The target was a polymerase beta nucleotidyltransferase domain-containing protein from Betaproteobacteria: MLPAVLSTKFPHGQVPDSDRELVVRELAPLLAGRVGVRLFGSRARGDAGIRSDIDLALVSADKLPPDLLARIREALEEAPIPFRTDIVDYRSASPELRQAIDREGIEWIA

The starting binder was a nanobody (VHH): QVQLQESGGGLVQPGGSLRLSCAASGFTFSDYAMGWFRQAPGKEREFVAASSSYRGRTNYADSVKGRFTISTDNAKNTVYLQMNSLNSGDTAVYYCAAVEGYFGGGRKELAYAYWGQGTQVTVSS

Predicted complex (target, then binder):
Amino acid sequence: MLPAVLSTKFPHGQVPDSDRELVVRELAPLLAGRVGVRLFGSRARGDAGIRSDIDLALVSADKLPPDLLARIREALEEAPIPFRTDIVDYRSASPELRQAIDREGIEWIA
Amino acid sequence: QVQLQESGGGLVQPGGSLRLSCAASGFTFSDYAMGWFRQAPGKEREFVAASSSYRGRTNYADSVKGRFTISTDNAKNTVYLQMNSLNSGDTAVYYCAAVEGYFGGGRKELAYAYWGQGTQVTVSS
């Protein structure tokens, strides 16, 4: 008996739980409960290759301070995560990318 | 409105060099990423190089690493692509792209909000 064809295989995205948990641990204190994080891209869609980046969108009602992006980069570069990460400010992204994040994004931090 | 204008394209012999420039106007913030993409005839547009204005961090496509160098002049709001050791595979229209608040490898075309019109580079034997 085959499982349902449309069943969800990756409820938190195509990222190992330990790597996702590390990202959340590193970012949550920097975000101070005012900035959400959504996974998007191939790892959110479930079609990631072995070398796919981890694509994260920062979702905020307000413009992000420039120093916050730098602190996030430094934190993720120092973390023992075996994948490259991309951080996008949702507010600054192209309309097409915002639509994709809205459609396929998986919330990692509220 | 942000506008990007590429220049410096042209015809060059294999092994030669060119320097592309991308002047940004209407750019009113200091924290941005800029990238270069290229499109050869009949192919999809591909990533070439990216730089973040915040720390000068750079990334390159494997096919150009060691031969191309991205750099910026913040006083002129301009990004450059120095292209050395050119070969026929480098023939393409080169596009400049920009976005505020982007931090990462710069490889994702859809992350970029602003695009130039492109400049032709032709490497001909």

The site on the target included strand residues Thr85 to Asp89, helical residues such as Leu69, Arg73 and Leu97, and the nearby Phe40, Asp53 and Asp55. All structures and binding changes were computed, with nothing measured at the bench. Each mutant was compared with the parent, the best design so far, and its edits were kept only if it replaced that parent. Numbering is sequential along each chain.

## Mutant 1: G106D

G106D, in CDR3, reduced predicted binding. It replaced a flexible glycine with an acidic residue, but neither the starting design nor the mutant could be placed reliably on the target, so contacts offered no explanation.

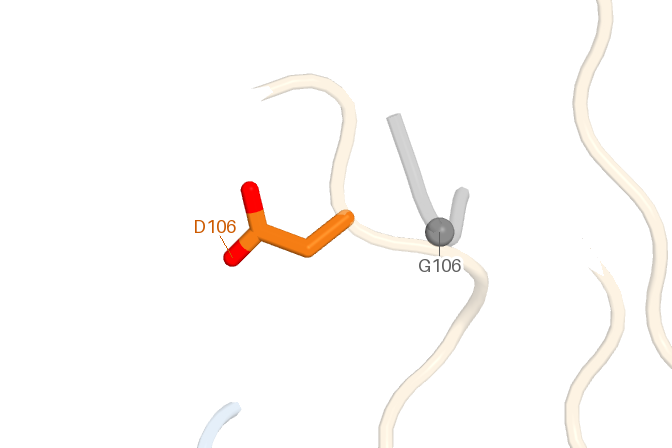
G106D, with the old side chain gray and the new one orange; target residues, blue in close-ups, are too distant to appear. In every panel, a dashed line is a polar contact in that particular model; some don't hold up in repeat predictions, and the text doesn't count them.

## Mutant 2: F103V, R107D

The CDR3 edits F103V and R107D greatly improved predicted binding and gave a new parent. A defined complex emerged, with the binder's Val103 against target Leu69, Arg73 and Ile87, its backbone hydrogen-bonded to that of Ile87. Valine favors extended conformations, which may have suited this strand pairing. The binder's Asp107 lay near target Asp53 and Asp86, a seemingly unfavorable meeting of like charges. Neither edit was tested alone.

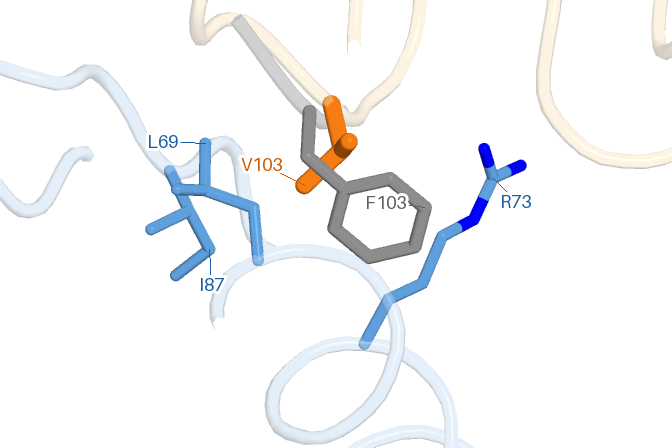
F103V with target Leu69, Arg73 and Ile87.

## Mutant 3: Y102W

Y102W, in CDR3, was predicted to diminish binding sharply. Both rings rested against target Asp86 and Val88, but only tyrosine hydrogen-bonded to Asp86 here. Leaving the carboxylate without that partner may have been costly.

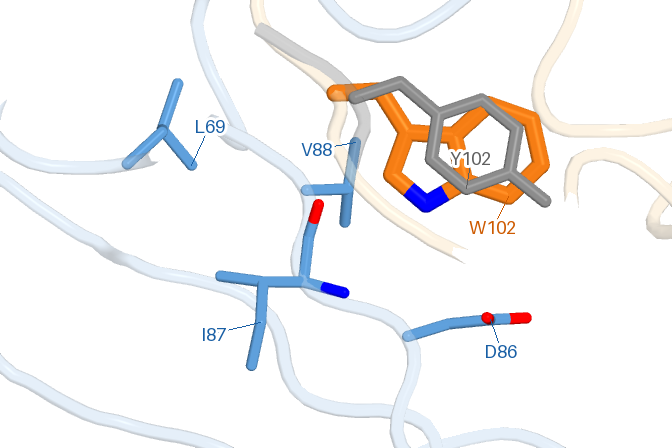
Y102W with target Asp86, Ile87 and Val88.

## Mutant 4: G104L, L110Y

With G104L and L110Y in CDR3, the nanobody was much less likely to bind, by the model. The parent's Gly104 had skimmed target Arg73, Thr85 and Asp86, while its Leu110 lay against target Leu97 and made a backbone hydrogen bond to Ser94. The mutant formed no reliable complex, and either larger side chain might have crowded the interface.

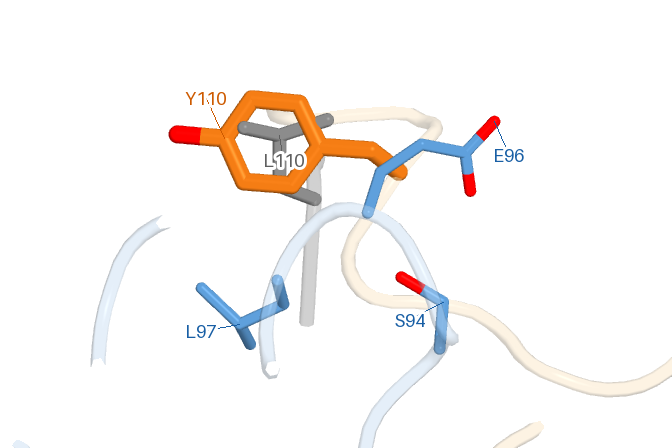
L110Y with target Ser94, Glu96 and Leu97.

## Mutant 5: E100G, Y102L, V103F

Predicted binding fell steeply with the CDR3 edits E100G, Y102L and V103F, and the binder's placement became uncertain. Its Glu100 had only grazed target Ser92. Leucine at 102 could not supply tyrosine's hydrogen bond to target Asp86, and phenylalanine at 103 may have been too bulky beside target Leu69 and Ile87.

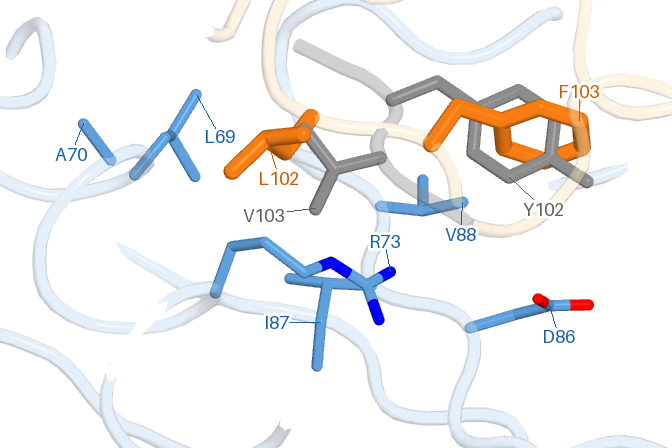
Y102L and V103F with target Leu69, Arg73, Asp86 and Val88.

## Mutant 6: D31I, G101Y, G104Y

Combining D31I in CDR1 with G101Y and G104Y in CDR3 strongly reduced predicted binding and left no dependable pose. The parent's Asp31 had leaned on target Leu69, and its Gly101 shared a backbone hydrogen bond with target Asp89. Both glycines lay along the target strand, where tyrosine rings may not have fitted.

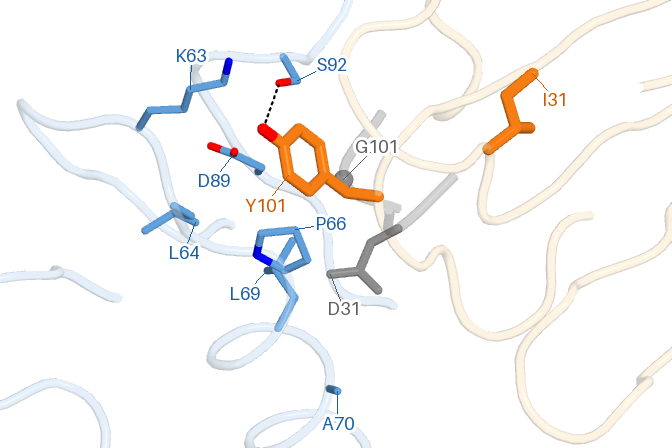
G101Y and D31I with target Leu69, Asp89 and Ser92.

## Mutant 7: Y102R, D107R, K108R

Y102R, D107R and K108R, all in CDR3, were predicted to diminish binding greatly. The parent's Lys108 had formed salt bridges with target Asp53, Asp55 and Asp86, so more positive charge might have seemed suitable. Yet no convincing complex formed, suggesting that charge could not substitute for side-chain shape, such as the binder's ring at 102.

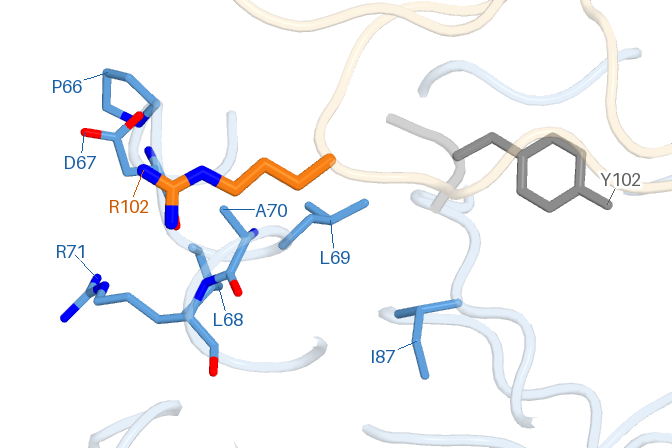
Y102R laid onto the parent's pose, with target Leu69, Ala70 and Ile87.

## Mutant 8: S52H, Y102W, A111F

S52H in CDR2, with Y102W and A111F in CDR3, improved predicted binding, and all three were kept. Where the binder's Ala111 had scarcely reached the target, Phe111 nestled against target Phe40, Asp86, Val88 and Leu97, a largely hydrophobic surface suited to an aromatic ring. The binder's Trp102 lay against target Asp86 and Val88 and this time hydrogen-bonded to Asp86. Position 52 made no lasting contact with either side chain. The gain came although the binder's Gly105 and Leu110 lost backbone hydrogen bonds to the target.

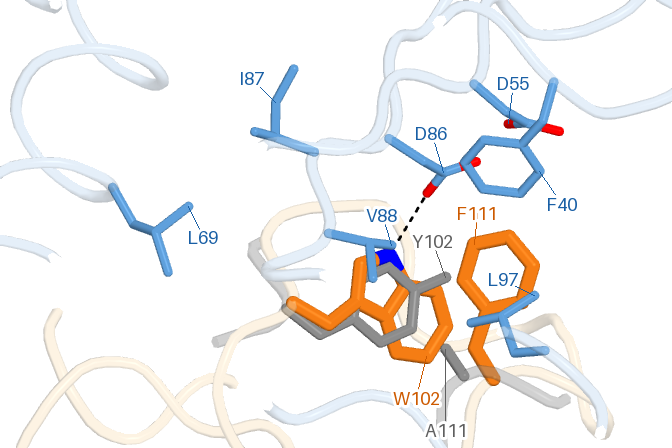
Y102W and A111F with target Phe40, Asp86, Val88 and Leu97.

## Mutant 9: F111A

The reversion F111A reduced predicted binding severely. Alanine only brushed the surface that the ring had covered, and the binder's Trp102 lost both its hydrogen bond and its packing with target Asp86. New contacts elsewhere, including some with target Ser92, did not compensate. This isolated the importance of Phe111 and suggested that it helped to position Trp102, consistent with mutant 3.

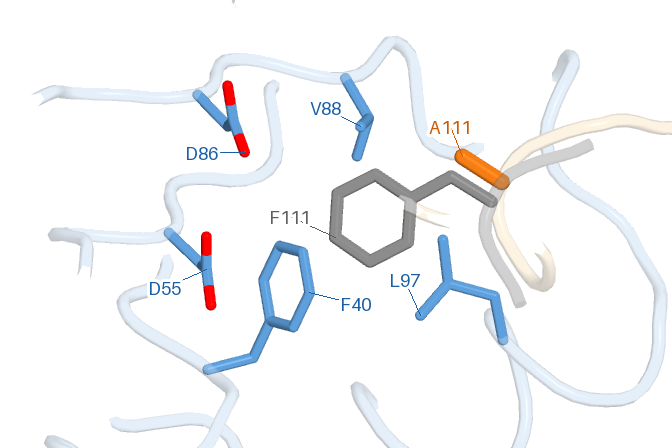
F111A with target Phe40, Val88 and Leu97.

## Mutant 10: A33V

A33V, in CDR1, was predicted to boost binding and was carried forward. Neither residue made sustained contact with the target, but the binder gained packing from Val103 onto target Ile87 and from Phe111 onto target Asp55. The effect was presumably indirect, perhaps through support of CDR3.

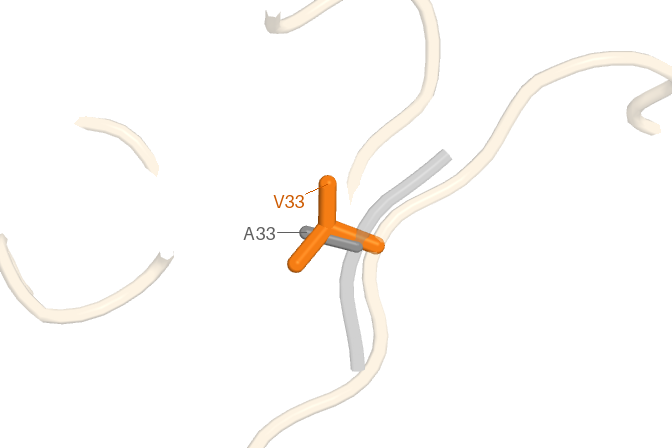
A33V, with no target residue near enough to draw.

## Mutant 11: G105K, Y112Q, A113S

The CDR3 edits G105K, Y112Q and A113S made binding far less likely, by the model, with no settled pose. The parent's Gly105 had lightly touched target Arg84 and Asp86, while its Tyr112 grazed target Ser94 and Ala113 rested on that serine. The more polar replacements may have disturbed the loop's shape.

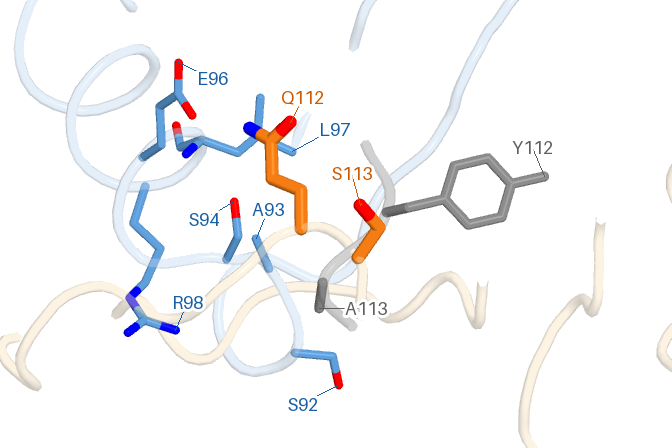
Y112Q and A113S laid onto the parent's pose, with target Ser94 and Leu97.

## Mutant 12: Y112M

Y112M alone greatly reduced predicted binding and left the complex undefined. The tyrosine's slight contact with target Ser94 did not explain so large a loss. Its ring may instead have braced CDR3 within the nanobody.

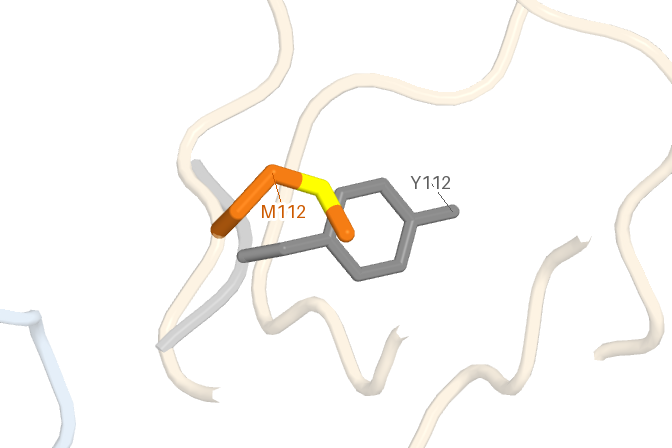
Y112M laid onto the parent's pose, with no target residue near enough to draw.

## Mutant 13: D31Q

D31Q, in CDR1, left predicted binding essentially unchanged, and the parent was retained. Aspartate had lain against target Leu69 and formed a salt bridge with Arg73, whereas neutral glutamine merely brushed target Pro66 and Leu69. That salt bridge therefore appeared dispensable.

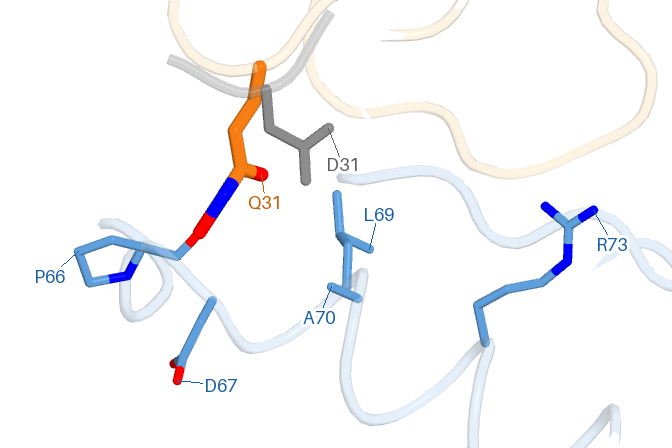
D31Q with target Pro66, Leu69 and Arg73.

## Mutant 14: Y54R, G101Q, Y112L

Predicted binding was much reduced by Y54R in CDR2 with G101Q and Y112L in CDR3. The parent's Tyr54 had met target Ala70 and Arg73 and hydrogen-bonded to Glu74. The mutant had no trustworthy pose. Its new arginine might have repelled target Arg73, although losing the binder's Tyr112 could have sufficed, and glutamine added bulk beside the strand.

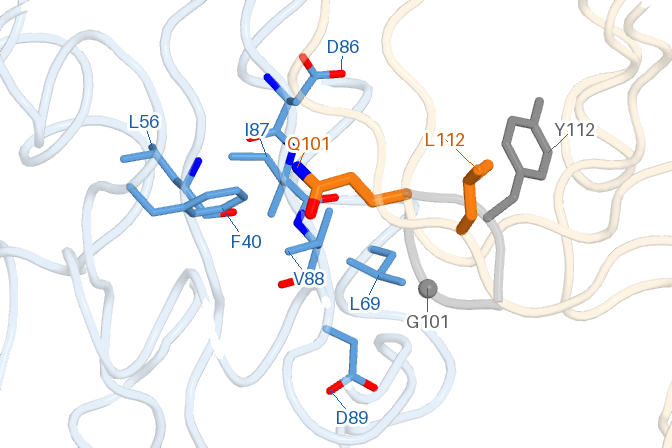
G101Q and Y112L laid onto the parent's pose, with target Phe40, Val88 and Asp89.

## Mutant 15: W102R, F111Y, A113L

W102R, F111Y and A113L, in CDR3, were predicted to diminish binding drastically, and no clear complex remained. They removed a ring from beside target Val88, added a hydroxyl to the ring facing target Phe40 and Leu97, and enlarged the side chain against target Ser94. Any of these could have been responsible.

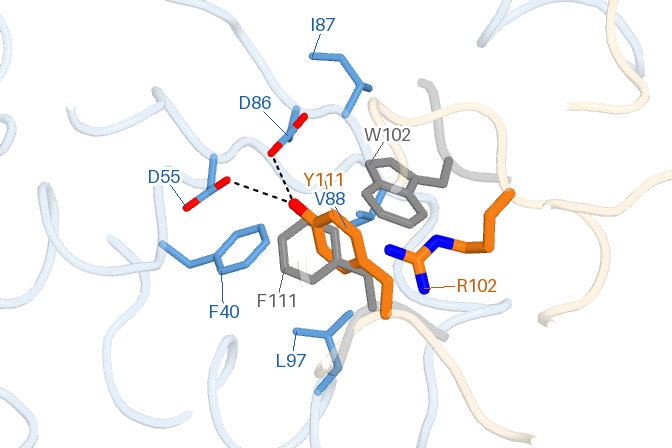
F111Y and W102R with target Phe40, Asp86, Val88 and Leu97.

## Mutant 16: E100Y, G101V, A113Y

With E100Y, G101V and A113Y in CDR3, predicted binding dropped sharply and the binder could not be confidently placed. The original residues had contacted target Ser92, Asp89 and Ser94, respectively. The added bulk may have prevented the close approach needed for backbone pairing.

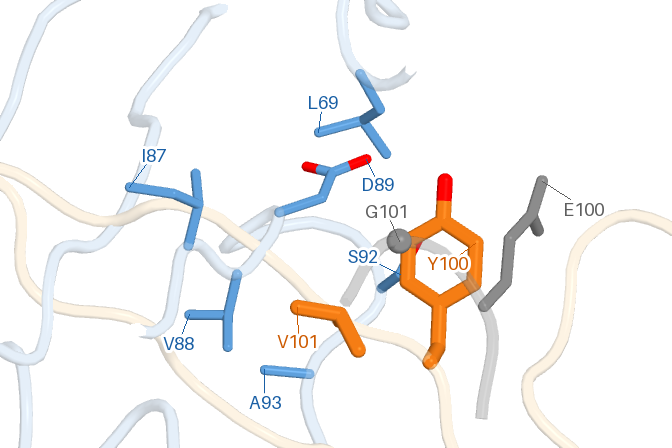
G101V and E100Y laid onto the parent's pose, with target Asp89 and Ser92.

## Mutant 17: L110M

Predicted binding was about the same with L110M, in CDR3, which was not kept. Methionine, also hydrophobic, lay against target Leu97 as leucine had, although the binder's Phe111 lost its packing against target Asp55.

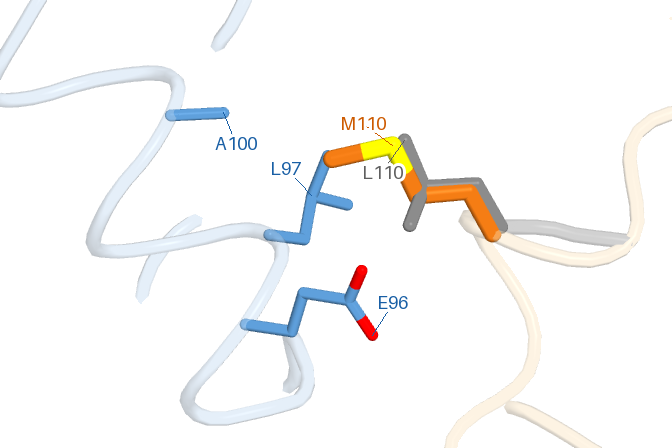
L110M with target Glu96, Leu97 and Ala100.

## Mutant 18: R55Q, V103I, L110T

R55Q in CDR2, with V103I and L110T in CDR3, improved predicted binding and gave a new parent. The binder's Ile103 kept valine's contacts and, being one carbon larger, also reached target Ile72. Its Gln55 gave up a faint contact with target Glu74, and Thr110 only skimmed target Ser94 and Leu97. Fuller hydrophobic packing at 103 was a plausible cause, but the edits were not separated.

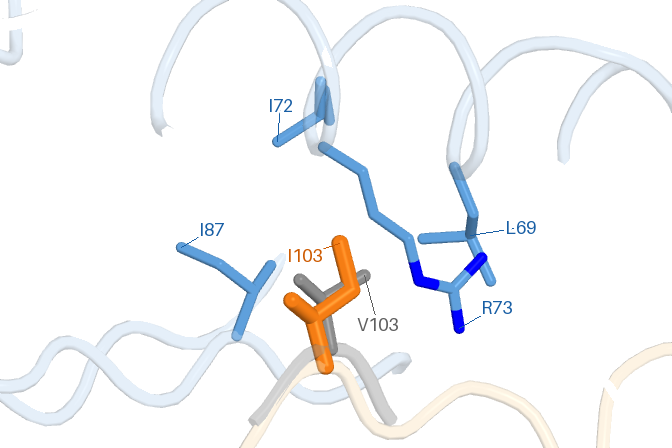
V103I with target Leu69, Ile72, Arg73 and Ile87.

Mutant 18 was the best design overall, with predicted binding far above that of the start. It carried A33V, S52H, R55Q, Y102W, F103I, R107D, L110T and A111F: QVQLQESGGGLVQPGGSLRLSCAASGFTFSDYVMGWFRQAPGKEREFVAASHSYQGRTNYADSVKGRFTISTDNAKNTVYLQMNSLNSGDTAVYYCAAVEGWIGGGDKETFYAYWGQGTQVTVSS

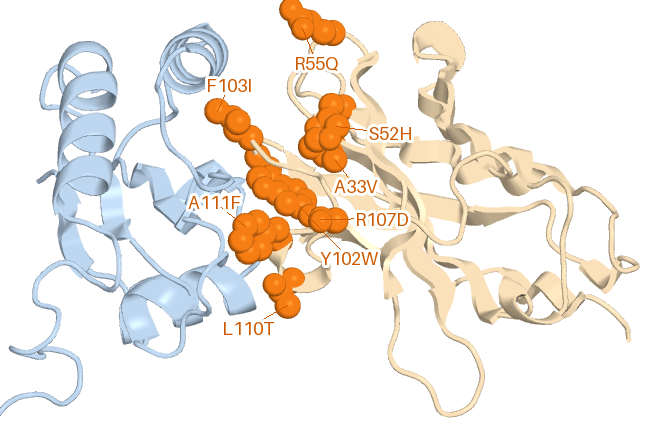
The final complex, with the target pale blue, the binder pale orange and side chains that differ from the start as orange spheres.

The predictions favored a CDR3 that paired with the target strand, through backbone hydrogen bonds from Gly101 to target Asp89 and from residue 103 to target Ile87. They favored a branched aliphatic side chain at 103 facing the target helix, an aromatic hydrogen-bond donor at 102 for target Asp86, and phenylalanine at 111 against target Phe40, Val88 and Leu97. Tryptophan at 102 was favored only alongside Phe111. In the final model, the binder's Lys108 formed salt bridges with target Asp53, Asp55 and Asp86, its Asp107 with target Arg84, and its Arg57 with target Glu77. The binder's Val33 and Tyr112 were preferred despite little or no contact, while positions 31 and 110 tolerated some change.

The changes to avoid, by the model, were shrinking the binder's Phe111 and removing the ring of Tyr112. Enlarging its Gly101, Gly104 or Ala113, or adding arginines to CDR3, also accompanied large predicted losses, though these were tested only in combination with other edits.